The starting design was an 83-residue, four-helix minibinder modelled against a DUF1064 domain-containing protein from Pseudomonadota. All structures and outcomes described here came from computation, and none from measurement.

Target sequence: MKFDSRAEARRWGHLCMQLRAGEITELRRQVAYELVPAVKFADASRVKPAIRYVADFVYVEKGVEVIEDVKGVLTTEFKLKRHLMKALLGLEVRLVK

Starting binder sequence: MKKMYRAAVKAVLKLAKEDGVKVDKKEVERLVRDALKILEEEGDDDDDDSEEFVSLLAQIILYVLANGPEGRRLWRRILRRRQ

Structure prediction before any mutation:
Amino acid sequence: MKFDSRAEARRWGHLCMQLRAGEITELRRQVAYELVPAVKFADASRVKPAIRYVADFVYVEKGVEVIEDVKGVLTTEFKLKRHLMKALLGLEVRLVK
Amino acid sequence: MKKMYRAAVKAVLKLAKEDGVKVDKKEVERLVRDALKILEEEGDDDDDDSEEFVSLLAQIILYVLANGPEGRRLWRRILRRRQ
């Protein structure tokens, strides 16, 4: 299992402990959400791929689904995707430092 | 933000030409301005990877412009403020 950062690996370990303790359920990692569908324009030579956001971790805590992203630096791209998650899907993305 | 504005407009026009989608430059400029207001409300970006943002924004705007009423509904949802 590979992580993009040490902070992600540490958070995964903590979440796994919480899962074993029964504090959370349905723990998943690298979960993709589709923000804009794939499309082929009539005159284009290729399909434009869907625009997706991949969350670091998703789990259920006290009956509520939690979506986490472990971030040291917030890029403009991430800020836009976080906005789209809320505006288009109604989903909050929680930042974990 | 002015650098990002110009880059985004250029990216939309380039993608539109590559994909055979006819677009109105003034409308492209308006959509880019609307999107950048969202980021302005969330604070300034001091990250050097704005090329990824420009590419993402251009793809979204081209989708909106190419898909008529559905694209316009999508754009209205994107621009809605959340409380």

The binder's third helix ran along the target, placing Glu52, Phe53 and Leu56 against a patch formed by target Ile51, Thr76, Glu77, Leu80 and Lys81, and Tyr63 against target Val36, Pro37 and Val39. Binder Asp19, Val21, Leu62 and Ala66 surrounded Phe41 in a target loop, with Asp19 also forming a salt bridge to target Lys48. On the other side, binder Ile38 met target His83, while Leu74, Arg77 and Ile78 of the fourth helix covered target Leu84 and Leu88.

## Design 1: positions 4, 39 and 49

With Met4→Gln + Leu39→Gly + Asp49→Asn in place, the binder was predicted to underperform the starting design. Met4 had grazed target Thr76, and Leu39 had grazed target Thr76, Lys79 and Leu80. Neither replacement kept a steady contact, and position 49 had none before or after. Glycine may have destabilized the second helix, although its effect was not isolated.

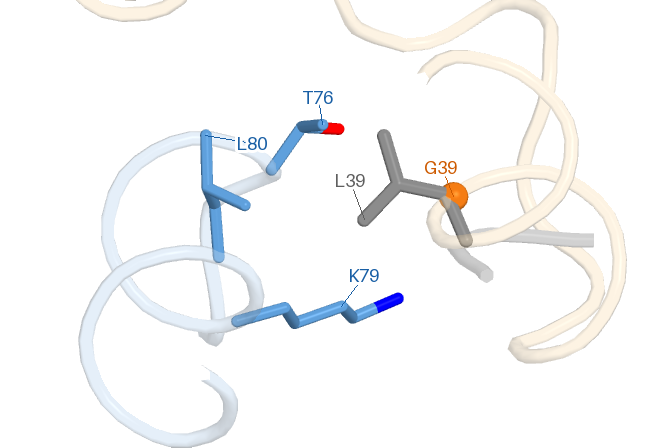
Leu39→Gly near target Thr76, Lys79 and Leu80, with the old side chain in gray, the new residue in orange and target residues in blue. Throughout, dashed lines are the polar contacts of just the one model drawn; the text counts only contacts that most of the models share.

## Design 2: positions 42 and 59

If tested, Glu42→Leu + Gln59→Met would be expected to come out behind the starting design. Glu42 had lain at the edge of target Lys79 and His83, and Gln59 at the edge of target Ile51. Both polar side chains became hydrophobic, but the variant could not be placed reliably on the target, so its contacts offered no explanation.

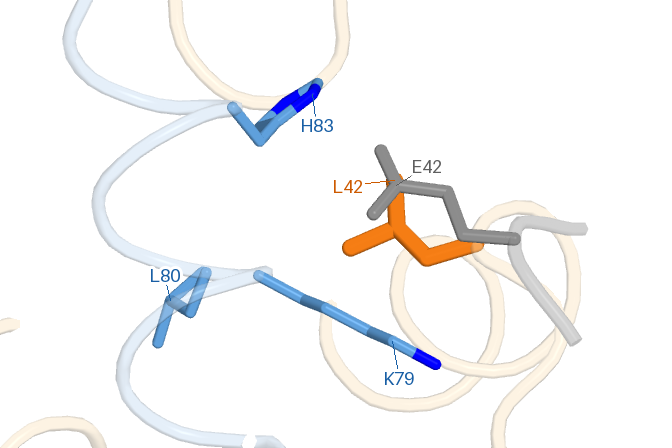
Glu42→Leu with target Lys79, Leu80 and His83.

## Design 3: positions 4 and 38

The model indicated that Met4→Ser + Ile38→Leu strengthened the interface. Ser4 gave up the faint contact with target Thr76, while Leu38 packed against target His83 as isoleucine had. Leucine generally suits a helix better and may have fitted the histidine ring more comfortably, but the contacts did not reveal which substitution mattered. Both were carried forward as the best design so far.

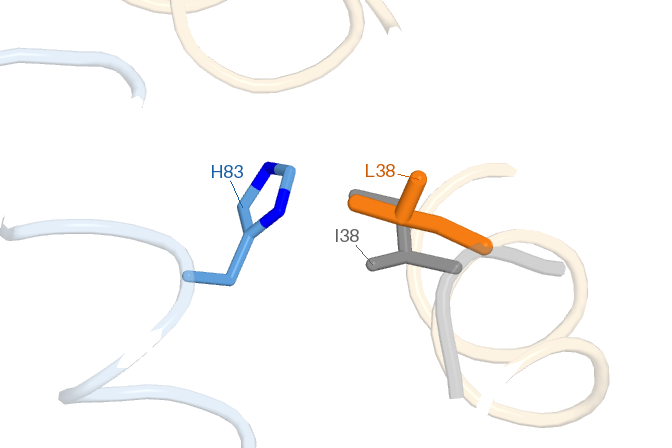
Ile38→Leu beside target His83.

## Design 4: position 59

When the binder took on Gln59→Arg, its predicted engagement with the target was preserved at about the level of the best design so far. Glutamine had only brushed target Ile51, whereas the longer arginine packed against it and hydrogen-bonded to the backbone of target Pro49. The cost of ordering and desolvating a flexible, charged side chain may have offset these contacts. The substitution was not retained at this step.

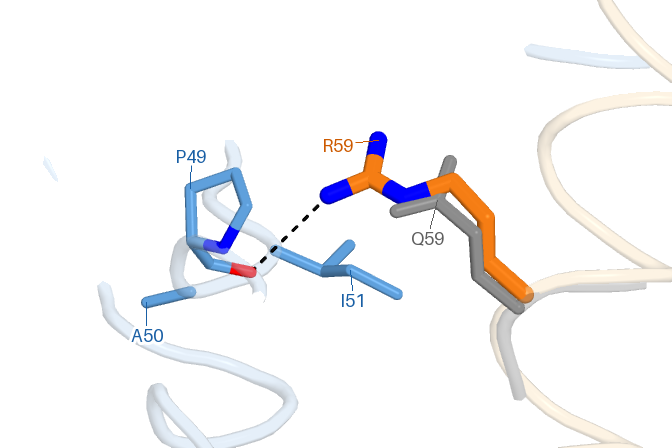
Gln59→Arg with target Pro49, Ala50 and Ile51.

## Design 5: position 56

With Leu56→Asn, predicted affinity decreased relative to the best design so far. Leucine in the third helix had packed among target Ile51, Leu80 and Lys81. Asparagine kept Ile51 and hydrogen-bonded to target Glu77, but lost Leu80 and Lys81. Binder Gln59 and Ile60 gained contacts with target Pro49 and Ile51, respectively, while binder Glu52 came close to the like-charged Glu77. The new contacts apparently could not replace leucine's hydrophobic packing.

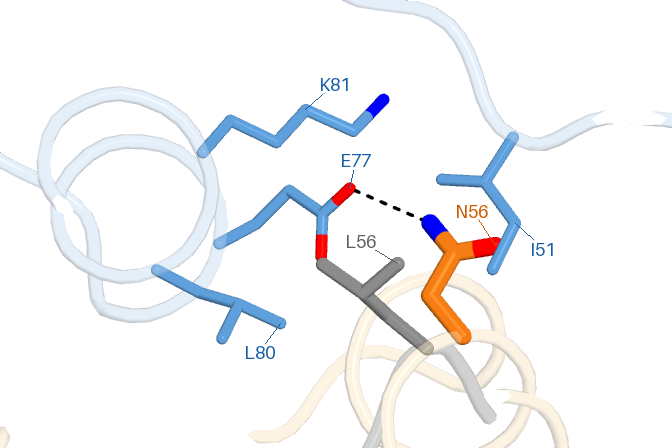
Leu56→Asn among target Ile51, Glu77, Leu80 and Lys81.

## Design 6: positions 19, 47 and 62

The Asp19→Thr + Asp47→Ala + Leu62→His variant was predicted to bind much like the best design so far, and was not retained. Thr19 kept target Phe41 but lost target Ala44 and the Lys48 salt bridge. His62 left Phe41 and only grazed target Val39, while Ala47 remained marginal. Binder Val21 and Ala66 also left Phe41, but binder Leu15 and Glu18 moved onto it, and binder Ser55 hydrogen-bonded to Lys48. This exchange suggested that the target loop could be held in more than one way.

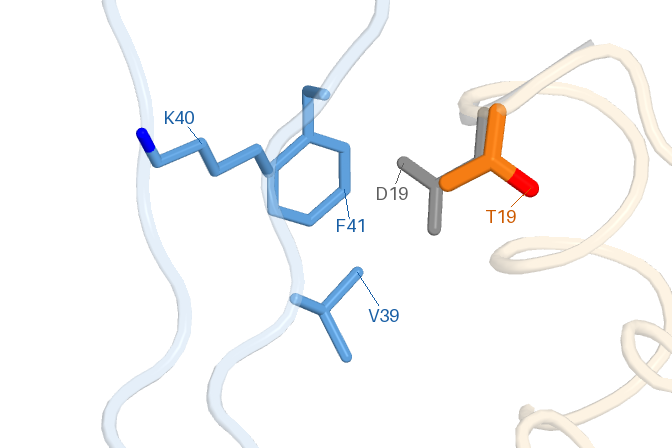
Asp19→Thr with target Val39, Lys40 and Phe41, with the old binder overlaid on the new pose.

## Design 7: positions 52 and 53

With Glu52→Leu + Phe53→Tyr in place, the binder was predicted to underperform the best design so far by a wide margin. Glu52 had packed against target Glu77, and Phe53 against target Thr76, Glu77 and Leu80. No dependable pose emerged for the variant. The added hydroxyl may have been hard to accommodate, or the start of the third helix may have needed its acidic residue, but the two effects could not be separated.

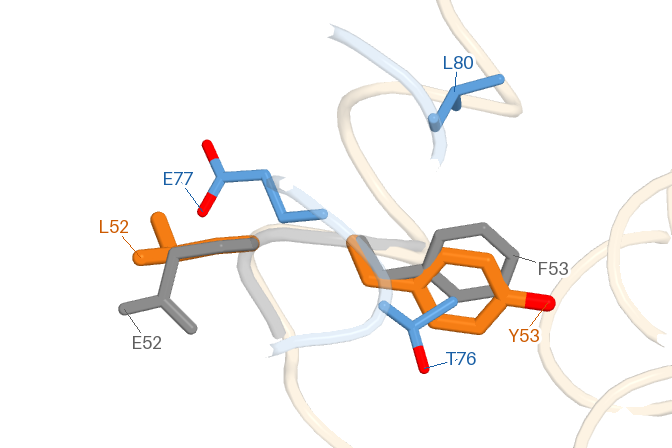
Glu52→Leu and Phe53→Tyr with target Thr76, Glu77 and Leu80.

## Design 8: positions 56 and 63

In a test, Leu56→Glu + Tyr63→Phe would be expected to finish far behind the best design so far. Glu56 kept target Ile51 and formed a salt bridge with target Lys81, but lost target Leu80 and, together with binder Glu52, sat close to the negative charge of target Glu77. Phe63 retained target Val36 and Val39 but lost Pro37, and binder Ile78 left target Leu88. An acid in place of leucine was a plausible cause, consistent with the result for asparagine, although Phe63 may have contributed.

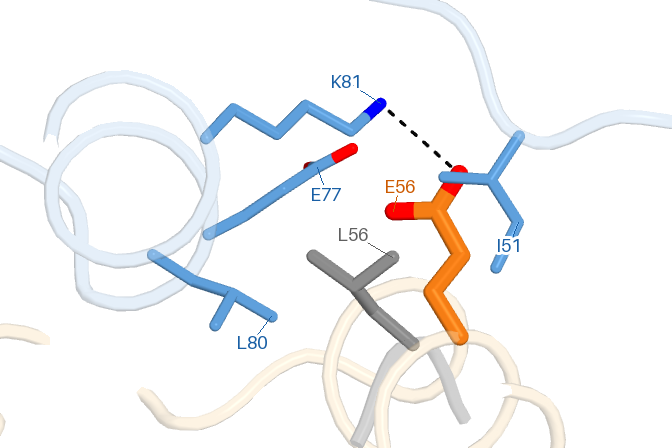
Leu56→Glu among target Ile51, Glu77, Leu80 and Lys81.

## Design 9: positions 44, 59 and 81

According to the model, Asp44→Ile + Gln59→Arg + Arg81→Ala strengthened the interface over the best design so far, and all three were carried forward. Ile44 packed against target Lys79, which aspartate had only skimmed. In the same binder loop, Asp46 and Asp48 gained hydrogen bonds to target Thr76, and Asp46 formed a salt bridge with Lys79. Arg59 again reached target Pro49 and Ile51, and Ala81 packed against target Ala87 where arginine had made no steady contact. Since Arg59 alone had been neutral, the gain probably involved the closer nonpolar packing at position 44, position 81 or both.

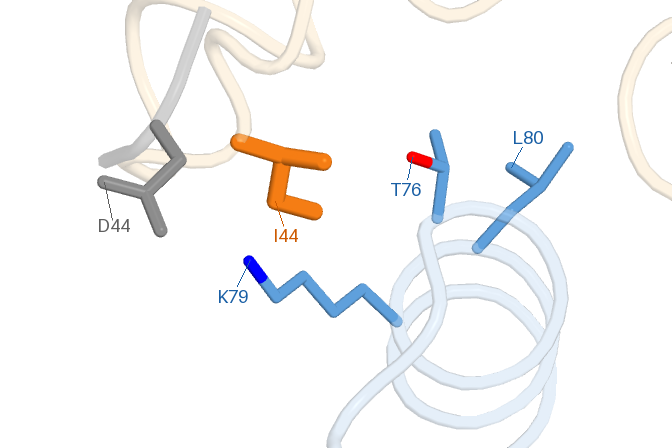
Asp44→Ile with target Thr76, Lys79 and Leu80, with the old binder overlaid on the new pose.

## Design 10: position 56

When the binder took on Leu56→Ile, its predicted engagement was severely impaired compared with the best design so far. Isoleucine kept target Ile51, Glu77 and Leu80 but no longer reached target Lys81, and binder Asp46 and Asp48 lost their hydrogen bonds to target Thr76. Hydrophobicity alone was evidently insufficient. Asparagine, glutamate and isoleucine had each given up part of leucine's packing, suggesting that this site also selected for shape.

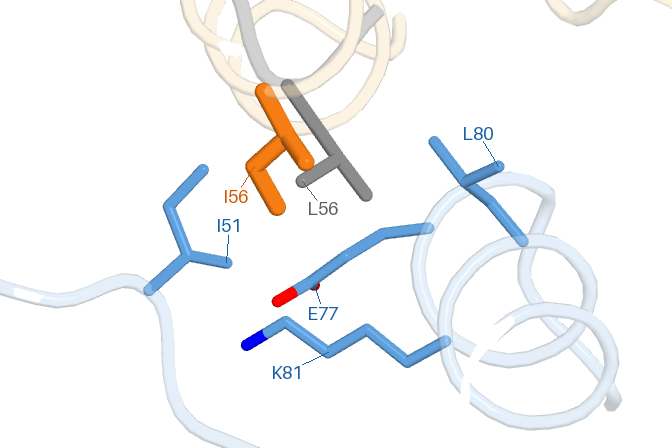
Leu56→Ile among target Ile51, Glu77, Leu80 and Lys81.

## Design 11: positions 19 and 52

With Asp19→Pro + Glu52→Trp, predicted affinity fell far below that of the best design so far. Asp19 had packed against target Phe41 and paired with target Lys48, and Glu52 had rested against target Glu77. The variant's placement was too uncertain to assign contacts. Because Design 6 had tolerated losing the salt bridge, likelier causes were proline distorting the first helix or tryptophan crowding the start of the third.

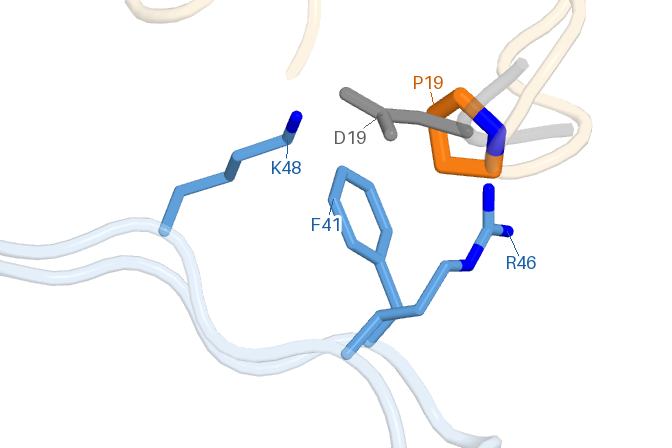
Asp19→Pro with target Phe41, Arg46 and Lys48, with the variant overlaid on the earlier design's pose.

## Design 12: positions 44, 48 and 59

The Ile44→Gln + Asp48→Glu + Arg59→Tyr variant was predicted to bind far worse than the best design so far. Tyr59 spread across target Val36, Val39, Lys48 and Ile51 and hydrogen-bonded to the backbone of target Pro37 and Pro49. However, Gln44 only grazed target Lys79, Glu48 lost target Thr76, and binder Asp46 left both. The release of this binder loop may have outweighed the broader contact made by tyrosine, whose own effect remained unknown.

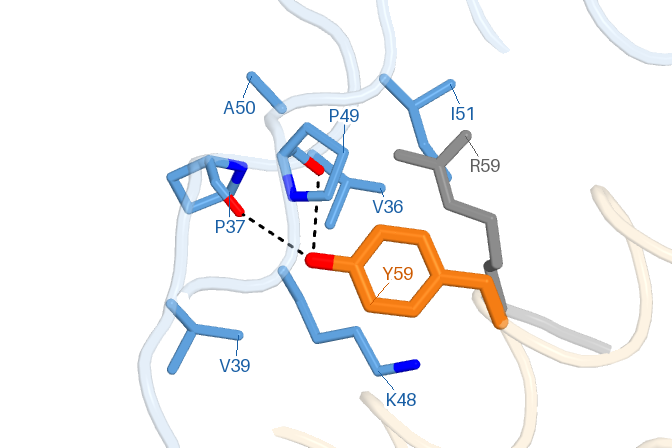
Arg59→Tyr with target Val36, Pro37, Val39, Lys48, Pro49 and Ile51.

## Design 13: position 38

With Leu38→Glu in place, the binder was predicted to underperform the best design so far. Glutamate scarcely reached target His83, against which leucine had packed. Binder Ile44 and Ile60 gained contact with target Leu80, but binder Asp46 lost its polar contacts and Leu56 left target Glu77. The histidine ring appeared to favor a nonpolar neighbor over an acid.

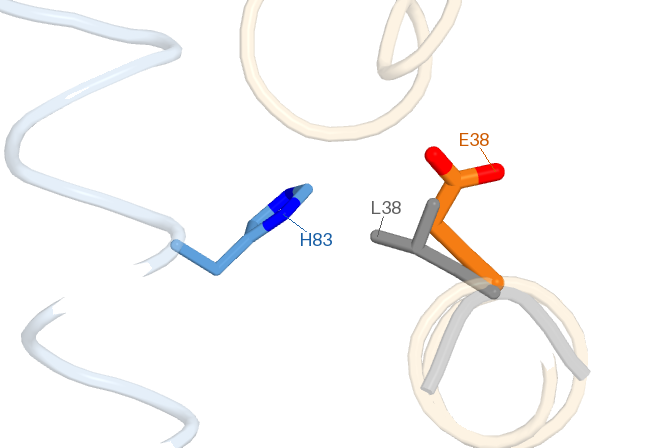
Leu38→Glu beside target His83.

## Design 14: positions 15, 57 and 78

If tested, Leu15→Pro + Leu57→Phe + Ile78→Met would probably come out behind the best design so far. Met78 kept the backbone hydrogen bond to target His83 and the packing against target Leu84, but lost target Leu88. Phe57 lost a faint contact with target Leu80, and Pro15, like leucine, only brushed target Lys48. Reduced coverage of Leu88 and a proline within the first helix were both plausible causes.

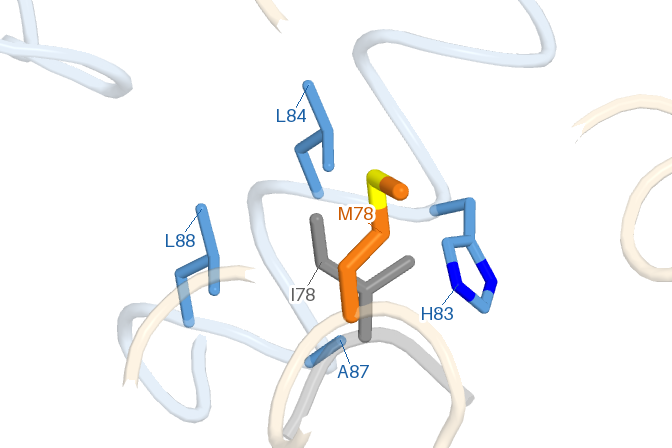
Ile78→Met with target His83, Leu84, Ala87 and Leu88.

## Design 15: position 21

The model indicated that Val21→Ala left the interface intact, about level with the best design so far. Alanine in this binder loop still packed against target Phe41, so valine's extra bulk seemed dispensable. With no clear gain, the substitution was not retained.

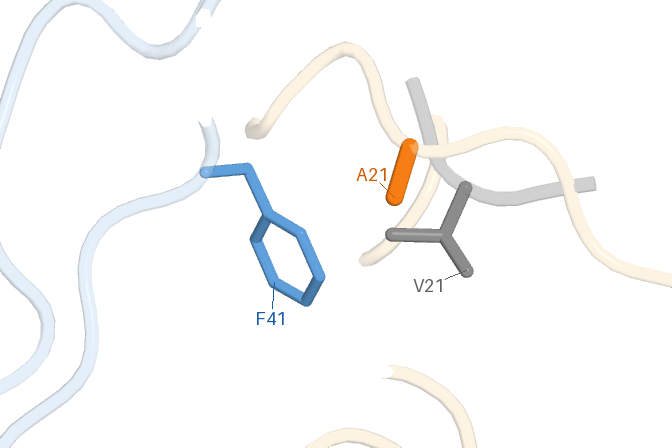
Val21→Ala beside target Phe41.

## Design 16: positions 74 and 82

When the binder took on Leu74→Arg + Arg82→Ser, its predicted engagement was impaired relative to the best design so far. Leu74 had bridged target Val36 and Leu88, whereas arginine made no steady contact. Position 82 had no lasting contact in either design, so the more likely cause was a charged side chain replacing leucine at a hydrophobic patch.

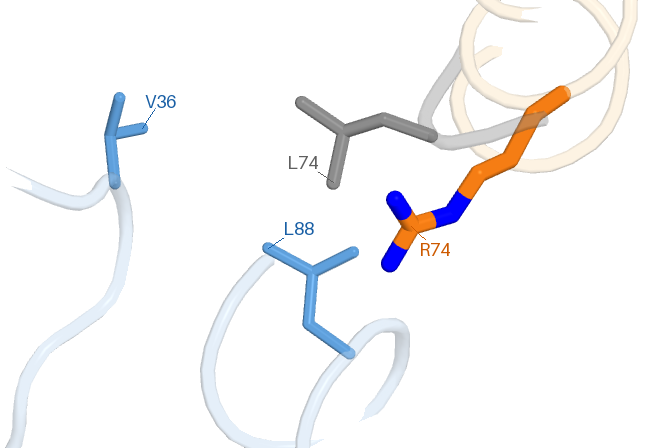
Leu74→Arg with target Val36 and Leu88.

## Design 17: positions 38, 42 and 63

With Leu38→Ile + Glu42→Pro + Tyr63→Trp, predicted affinity decreased sharply from the best design so far. Ile38 still met target His83, and Trp63 kept tyrosine's partners, target Val36, Pro37 and Val39. Pro42 lost glutamate's packing against His83, and binder Asp46 and Asp48 lost their polar contacts with the target. Proline may have disturbed the end of the second helix and the following loop, although the other substitutions could not be excluded.

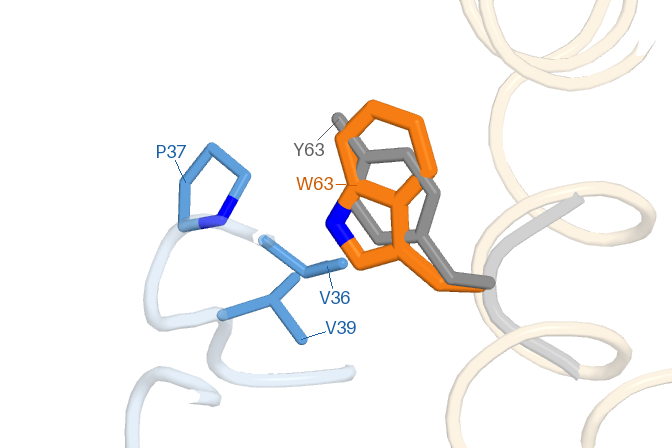
Tyr63→Trp with target Val36, Pro37 and Val39.

## Design 18: position 74

The Leu74→Met variant was predicted to bind better than the best design so far, and the substitution was kept. Methionine packed against the same target residues, Val36 and Leu88, so the contacts did not explain the gain. Its flexible, nonpolar chain may have fitted between them more closely. Binder Asp46 lost its contacts with target Thr76 and Lys79, suggesting that these were not essential and were unlikely by themselves to explain earlier declines.

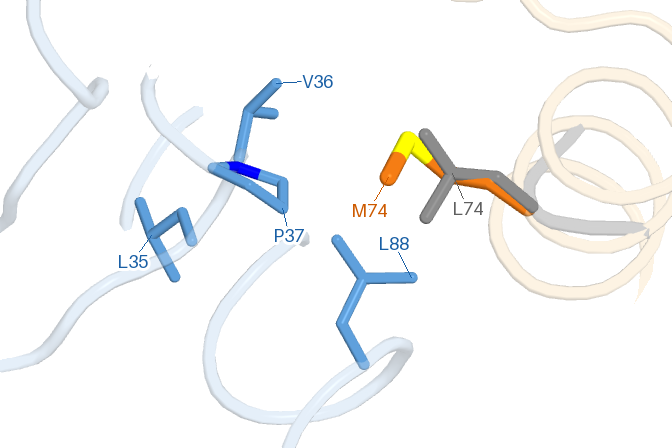
Leu74→Met with target Leu35, Val36, Pro37 and Leu88.

## Final design

Design 18 was the best overall, carrying Met4→Ser + Ile38→Leu + Asp44→Ile + Gln59→Arg + Leu74→Met + Arg81→Ala. It was predicted to bind far better than the starting design, with a confidently modelled interface.

Final binder sequence: MKKSYRAAVKAVLKLAKEDGVKVDKKEVERLVRDALKLLEEEGIDDDDDSEEFVSLLARIILYVLANGPEGRRMWRRILRARQ

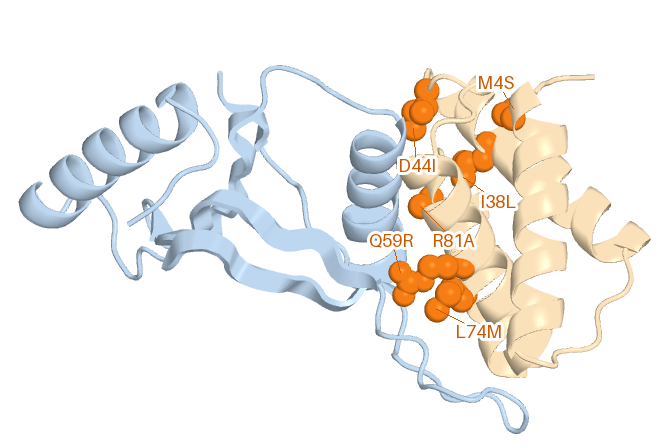
The final complex, with the target in pale blue, the binder in pale orange and side chains that differ from the start as orange spheres.

The predictions favored well-fitted nonpolar packing on this target. The clearest preferences were leucine at binder position 56, among target Ile51, Leu80 and Lys81; methionine at 74, between target Val36 and Leu88; and a nonpolar residue such as leucine at 38, against target His83. Binder Glu52, Phe53, Tyr63 and Ile78 also carried the interface and appeared worth keeping, although they were changed only in combinations.

At the edges, the predictions favored Ile44 against target Lys79 and a small Ala81 against target Ala87, introduced together with Arg59. The binder residues around target Phe41 tolerated more variation. The predictions disfavored polar or β-branched side chains at binder position 56 and charges at 38 or 74, and every design that put proline or glycine into a helix fared worse. Added hydrogen bonds and salt bridges were not predicted to compensate for lost hydrophobic packing at position 56.